Changing an antibody Fv against a DUF3240 domain-containing protein

Target, a DUF3240 domain-containing protein from Rheinheimera: MVNAEQQSPQLMLTLIVPQSLADACADVLMQIPVVQGFTQDDVLGFSRRPSAMSTAEQVAGRQVNSRFQLLLSEDEAQIVLASLVEQQLSGRLHYVLSAVLAHGHCLPAEAL

Starting Fv, with each chain numbered sequentially: VH: QVQLVESGAEVKKPGSSVKVSCKASGGSFDDMAISWVRQAPGQGPEWMGGIFLILGTIKYAPKFQGRVTITADDFAGTVYMELSSLRSEDTAMYYCAKLTVLGSPFFFSVWGKGTTVTVSS VL: QSVLTQPPSVSAAPGQKVTISCSGSSSNIGRFGVSWYQQLPGTAPKLLIYDNNKRPSGIPDRFSGSKSGTSATLGITGLQTGDEADYYCGTLEDPTTWYLVFGGGTKLTVL

Co-folded model of the target and the binder:
Amino acid sequence: MVNAEQQSPQLMLTLIVPQSLADACADVLMQIPVVQGFTQDDVLGFSRRPSAMSTAEQVAGRQVNSRFQLLLSEDEAQIVLASLVEQQLSGRLHYVLSAVLAHGHCLPAEAL
Amino acid sequence: QVQLVESGAEVKKPGSSVKVSCKASGGSFDDMAISWVRQAPGQGPEWMGGIFLILGTIKYAPKFQGRVTITADDFAGTVYMELSSLRSEDTAMYYCAKLTVLGSPFFFSVWGKGTTVTVSS
Amino acid sequence: QSVLTQPPSVSAAPGQKVTISCSGSSSNIGRFGVSWYQQLPGTAPKLLIYDNNKRPSGIPDRFSGSKSGTSATLGITGLQTGDEADYYCGTLEDPTTWYLVFGGGTKLTVL
């Protein structure tokens, strides 16, 4: 049986931040009570817009970013985004909201 | 830095509607959370509803659900509140206020000066 | 009517200290930060305290706030005649609906 609290329609909030802001972003997220958890990984980003990358990064071709992924309701996503704006993590912060059809945990056979 | 200016005072008859505007300046409008709060004479403030402009999410207090409509015009930097089926008890000062969200605490960091709506026969 | 309960009035002489209480429940004050607002006669409310005990820039340190359990307290020291106003507490009731609630207010008279 999957967790019934997680069966309603959910959103995946994806945050892309420069590596230099990764620890600050993680710290903010950990302080928000509606955030039950997130995953974080390093990614390489490219942008054709020069203002999105420094001159040195444009020469190097890619920027090292951190990606955060959070499973949230729409209301929780709004709280997270509003909090990030107030903590001055905006500017180069990118977010994507994706629909999640379902999520849950696969139960062990003996638990059924 | 953020400033909020409501439209002028209104006198209305029972059963009609009123639409009040709130012009926001001095910040990034697209990132604001703006609420409407009313205050009847001699009473405390009462939250009516609000809009989080980041995602365009709108919420209404249960008491006003069905009578209040909140909209926004990004070009004008303006949020609107329309209250329908007016009654004498809707006579109040109406404020727009910027909601600040820091995860757990929600609070109104900036208030407009308010506008009076008077409902009388 | 008010979800948060405040005394209707308090009074004290200039220079004295006063406290204003705000009683709520585990679902609001017990869970979320409390804010306090000052409303001078004929003016809009102004933020005095947020997140229980923090002052925005420009609010003097004679205004203080605290929270214990499901109750919050605004403290005002060194009372001035200009402090005569209505004071309101506010907090979040329900984060899913963003339902915000206020106290009924406390009228401070400076005698």

All structures and binding outcomes here are computed predictions, and none has been measured.

Round 1. With the starting design as the baseline, what does heavy D31K+L102P do? Prediction: The pair destabilizes the modelled complex. Heavy position 31, in CDR-H1, rests against target Val85 as either aspartate or lysine. In CDR-H3, heavy Pro102 gives up the leucine's packing on target Glu86 and forms a backbone hydrogen bond to target Gln87. Lost packing, a stiffer loop or the charge reversal could each be responsible. The baseline stays.

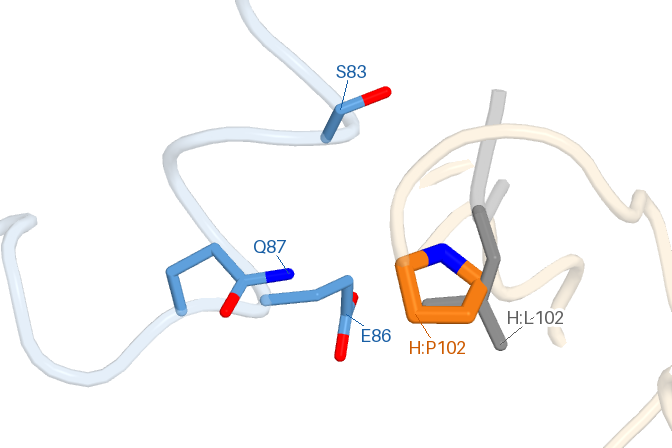
Heavy L102P beside target Ser83, Glu86 and Gln87, with the old side chain gray, the new one orange and target residues blue. Here and below, any dashes link polar atoms that lie close in one sampled model; the text goes by what most predictions agree on, which may be fewer bonds.

Round 2. How does heavy I54F, in CDR-H2, affect binding? Prediction: Computed affinity falls. Heavy Ile54 lies against target Leu81 on the helix and Tyr95 on a strand, and phenylalanine meets the same residues. The contacts alone do not explain the loss, though a broad, flat ring may fit this hydrophobic patch less well than a compact, branched side chain. Isoleucine is kept.

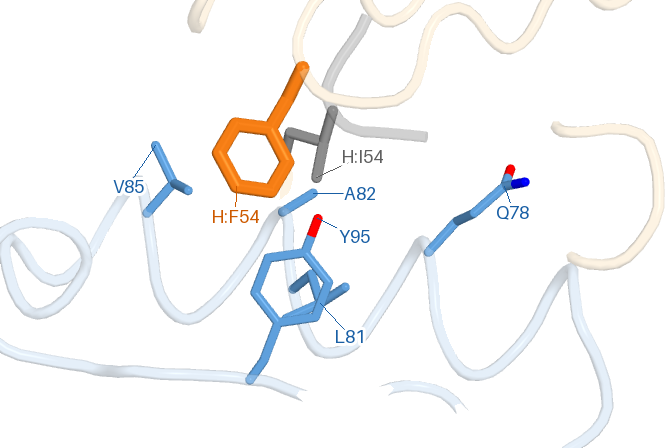
Heavy I54F with target Gln78, Leu81, Ala82, Val85 and Tyr95.

Round 3. What follows from heavy P105L, in CDR-H3? Prediction: Binding is computed to be about the same. Neither proline nor leucine keeps a steady contact with the target, so the added hydrophobic surface apparently finds no partner. The change is not adopted.

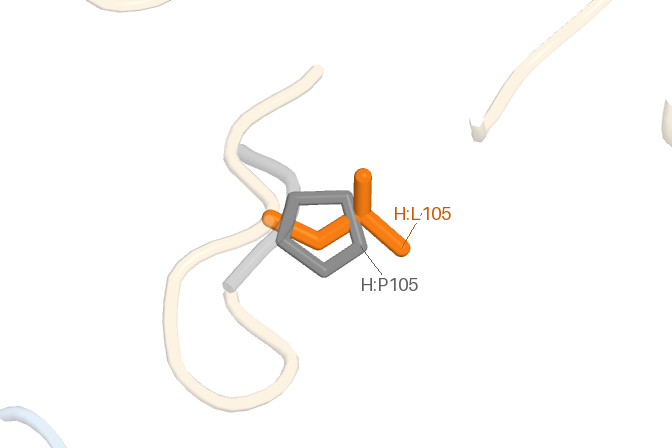
Heavy P105L, with no target residue close enough to be drawn.

Round 4. How does heavy F52M + light P95I compare with the baseline? Prediction: The pair is predicted to stabilize the complex. In CDR-H2, heavy Met52 retains the phenylalanine's contact with target Gln78 but loses the one with Ala82. In CDR-L3, light Pro95 only grazes target Ile79, whereas Ile95 settles against the target's nonpolar loop residues Pro33 and Val34. Elsewhere, heavy Leu55 gains packing on target Ala77 and a backbone hydrogen bond to target Gln78, and heavy Val101 now meets target Ser83. Isoleucine plausibly suits the greasy loop, and flexible methionine may let CDR-H2 sit closer, but their contributions cannot be separated. Both enter the baseline.

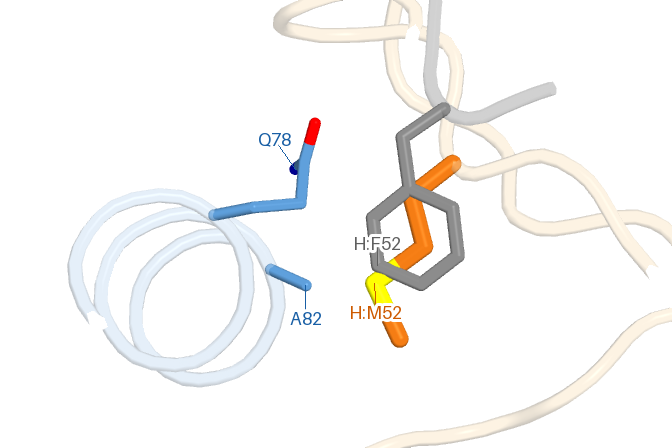
Heavy F52M with target Gln78 and Ala82.

Round 5. What is the effect of heavy V101Q + light T96H? Prediction: Computed affinity falls sharply. Heavy Val101, in CDR-H3, sits against target Ala82 and Ser83, while glutamine leaves Ala82 and lies against Ile79 and Ser83. Light Thr96, in CDR-L3, brushes target Asp75, and histidine instead leans on target Glu76. Light Ile95 also picks up target Ile79. A long, polar side chain may be ill suited to the close approach over Ala82, although the histidine could share the blame. Neither change is kept.

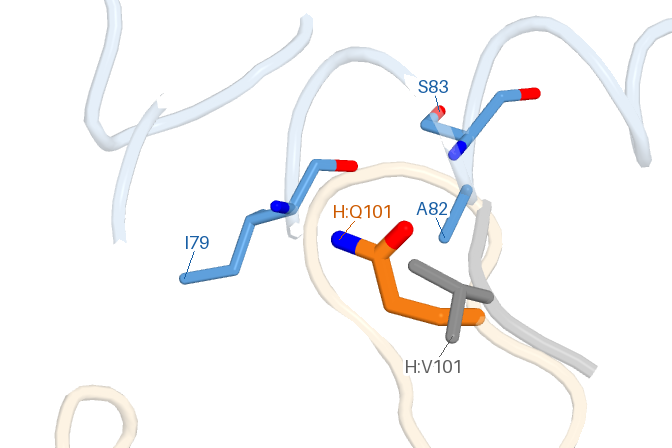
Heavy V101Q with target Ile79, Ala82 and Ser83.

Round 6. What happens with heavy L55D+S104T? Prediction: The variant is expected to be a far weaker binder, and it cannot be placed reliably on the target. In the baseline, heavy Leu55 of CDR-H2 nestles among target Ala77, Gln78, Leu81 and Leu97, and heavy Ser104 of CDR-H3 touches target Pro33. Burying a carboxylate among leucines would be costly, which makes aspartate the likelier cause, but threonine's extra methyl is not tested alone. The baseline holds.

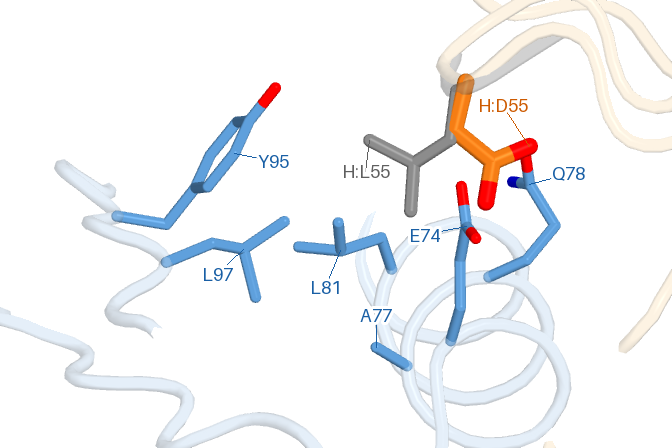
Heavy L55D laid onto the baseline's pose, with target Glu74, Ala77, Gln78, Leu81, Tyr95 and Leu97.

Round 7. How does heavy L55H + light T96V fare? Prediction: The pair is computed to be strongly unfavorable, and the modelled binding position is too uncertain to show new contacts. Histidine would put a polar ring where heavy Leu55 covers target Leu81 and Leu97. Valine is close in shape to light Thr96, which has only a glancing contact with target Asp75. The heavy change therefore looks the more disruptive, though that is an inference. Both are dropped.

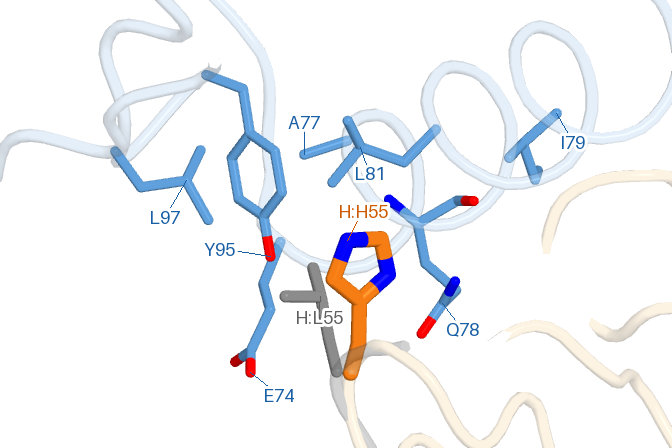
Heavy L55H laid onto the baseline's pose, with target Glu74, Ala77, Gln78, Ile79, Leu81, Tyr95 and Leu97.

Round 8. What does heavy L55F+V101D do to the complex? Prediction: It is predicted to destabilize the complex severely, leaving no dependable binding arrangement. Phenylalanine preserves the hydrophobic character of heavy Leu55 but is larger and more rigid. Aspartate would put a charge where heavy Val101 meets target Ala82 and Ser83, a helical turn from the acidic Glu86. Either could upset the fit, so this pair does not show whether a ring alone is tolerated at heavy 55. The baseline is unchanged.

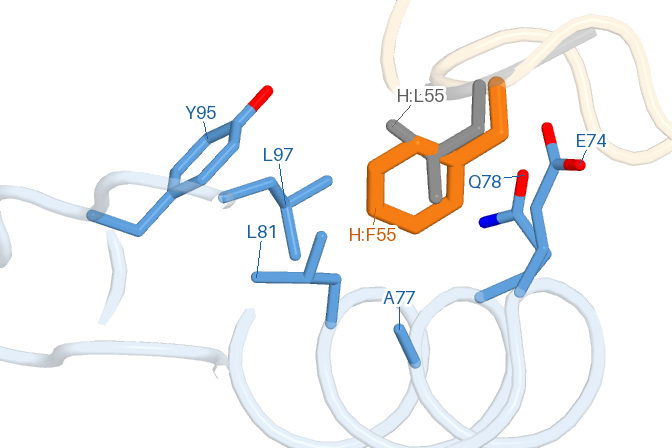
Heavy L55F laid onto the baseline's pose, with target Glu74, Ala77, Gln78, Leu81, Tyr95 and Leu97.

Round 9. What comes of heavy S104A? Prediction: Computed affinity is essentially level. Alanine rests on target Pro33 just as serine does, suggesting that this CDR-H3 contact has little use for the hydroxyl. Serine stays in the baseline.

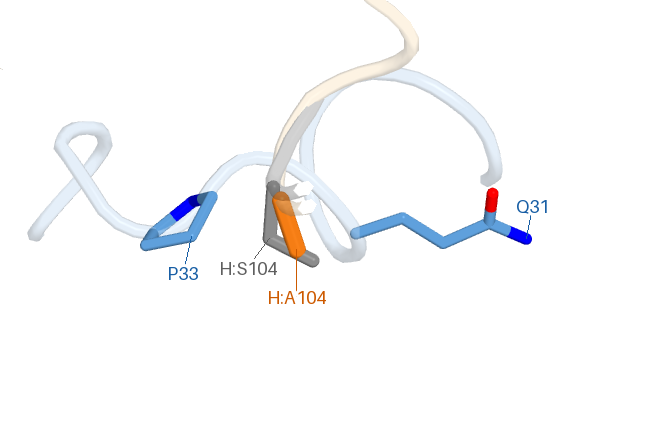
Heavy S104A with target Gln31 and Pro33.

Round 10. How does heavy K98V, at the base of CDR-H3, compare? Prediction: The change is computed to be unfavorable. Heavy Lys98 forms a salt bridge with Glu86 near the end of the target helix, while the short, uncharged valine has no lasting target contact. Losing that charge pair is the most direct explanation. Lysine is retained.

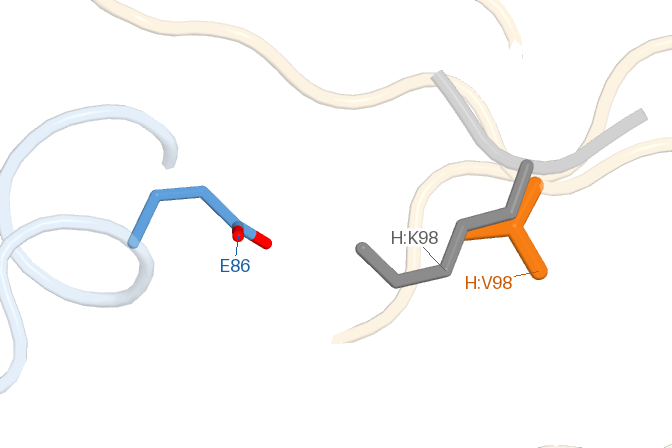
Heavy K98V with target Glu86.

Round 11. What is the result of heavy T57N+L102E? Prediction: A much weaker binder is expected, with no trustworthy placement on the target. In the baseline, heavy Thr57 of CDR-H2 lies against target Gln78, and heavy Leu102 against target Glu86. Glutamate would bring like charges together, and asparagine lacks threonine's branched shape. Repulsion is plausible, but the pairing leaves the cause open. Neither change goes forward.

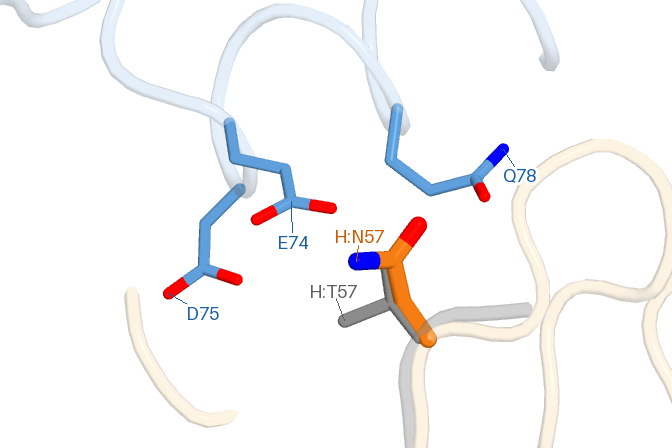
Heavy T57N laid onto the baseline's pose, with target Glu74, Asp75 and Gln78.

Round 12. What does light T96L do? Prediction: Computed affinity rises. Where threonine only skims target Asp75, leucine lightly touches target Val34, Asp75, Glu76 and Ile79. Its longer nonpolar side chain may help fill the space between the target's loop and helix, though such faint contacts explain the gain only in part. The earlier histidine and valine here came with heavy-chain changes, so they offer no clean comparison. Light Leu96 joins the baseline.

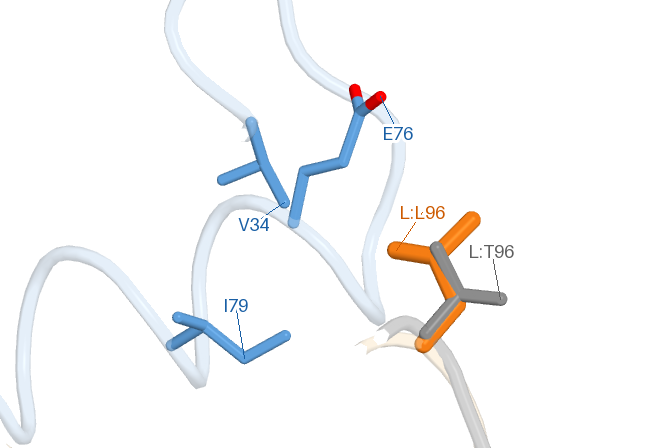
Light T96L with target Val34, Glu76 and Ile79.

Round 13. How does heavy D30S + light G33P affect binding? Prediction: The pair is computed to be roughly neutral. Heavy position 30 in CDR-H1 and light position 33 in CDR-L1 have no stable target contact before or after, which probably explains why removing a charge and restricting the backbone matter so little. The baseline carries on without them.

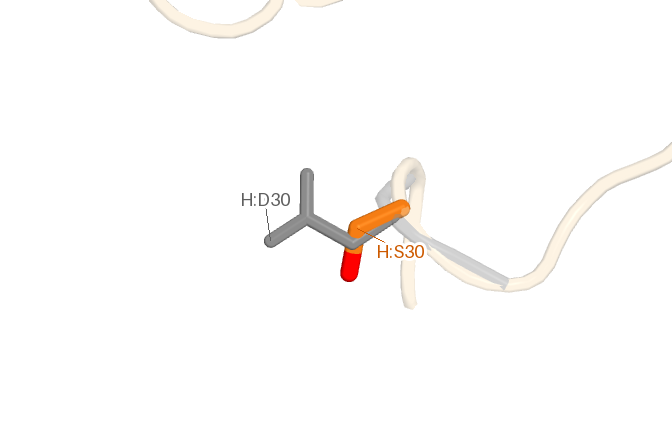
Heavy D30S, with no target residue near enough to be drawn.

Round 14. What happens with heavy L99I+V101S, both in CDR-H3? Prediction: Computed affinity drops steeply, and the variant's position on the target is unclear. Heavy Leu99 makes only marginal contact with target Glu86, although isoleucine's branching could alter the loop. Serine would shrink the nonpolar surface that heavy Val101 presents to target Ala82 and Ser83. As with glutamine and aspartate, a polar replacement at heavy 101 accompanies a large predicted loss, always alongside another change. Both are set aside.

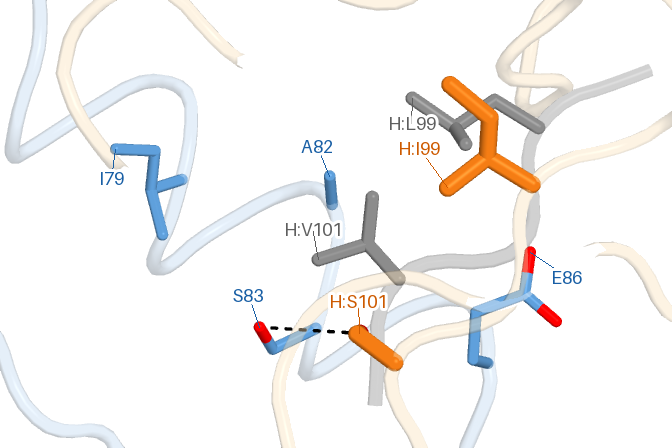
Heavy L99I+V101S laid onto the baseline's pose, with target Ile79, Ala82, Ser83 and Glu86.

Round 15. How does light R31K+T97S fare? Prediction: Little difference in binding is expected. These conservative swaps keep a positive charge in CDR-L1 and a hydroxyl in CDR-L3, and neither position engages the target consistently in either form. The baseline stands.

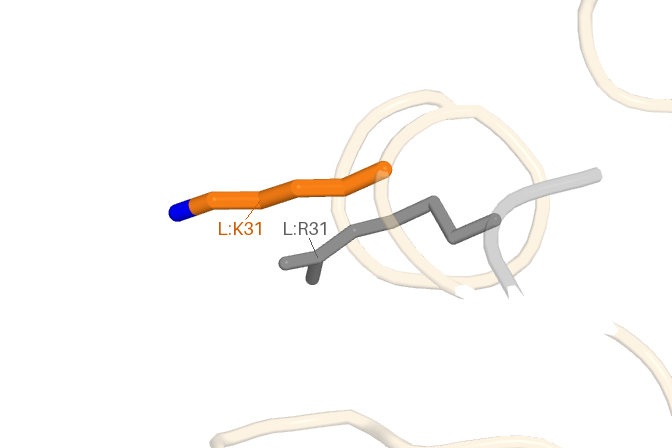
Light R31K, with no target residue close enough to be drawn.

The best design overall carries heavy F52M + light P95I+T96L. It is expected to be a far stronger binder than the start, with moderate confidence in its predicted interface.

Final Fv: VH: QVQLVESGAEVKKPGSSVKVSCKASGGSFDDMAISWVRQAPGQGPEWMGGIMLILGTIKYAPKFQGRVTITADDFAGTVYMELSSLRSEDTAMYYCAKLTVLGSPFFFSVWGKGTTVTVSS VL: QSVLTQPPSVSAAPGQKVTISCSGSSSNIGRFGVSWYQQLPGTAPKLLIYDNNKRPSGIPDRFSGSKSGTSATLGITGLQTGDEADYYCGTLEDILTWYLVFGGGTKLTVL

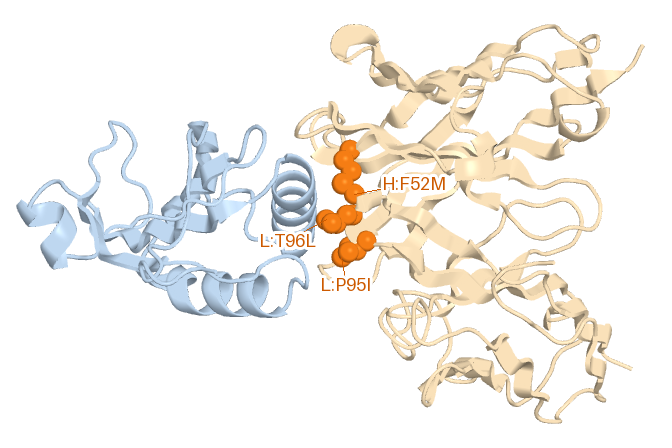
The whole final complex, with the target pale blue, the binder pale orange and the side chains that differ from the start as orange spheres.

For this target, the predictions favor a binder that covers the helix from Glu74 to Gln87 with well-fitting, mostly aliphatic side chains. Heavy Ile54 lies on target Leu81 and Val85, heavy Leu55 reaches from the helix to target Leu97, and heavy Met52 and Thr57 meet target Gln78, the threonine with a hydrogen bond. In CDR-H3, heavy Val101 covers target Ala82 and Ser83, heavy Gly103 makes a backbone hydrogen bond to that serine, heavy Phe106 rests on target Ile79, and heavy Thr100 and Leu102 lie against target Glu86. Positive charges suit the helix's acidic ends: heavy Lys98 pairs with target Glu86, and heavy Lys59, never varied, with target Asp75. On the light chain, the favored residues are Ile95 against target Pro33 and Val34, and Leu96 beside it. Serine or alanine serves at heavy 104.

The predictions argue against phenylalanine at heavy 54 and against losing the lysine at heavy 98. On the less certain evidence of paired changes, they also disfavor charged or ring-bearing residues at heavy 55, polar ones at heavy 101, and proline or glutamate at heavy 102. The changes confined to positions away from the target offer no clear predicted gain.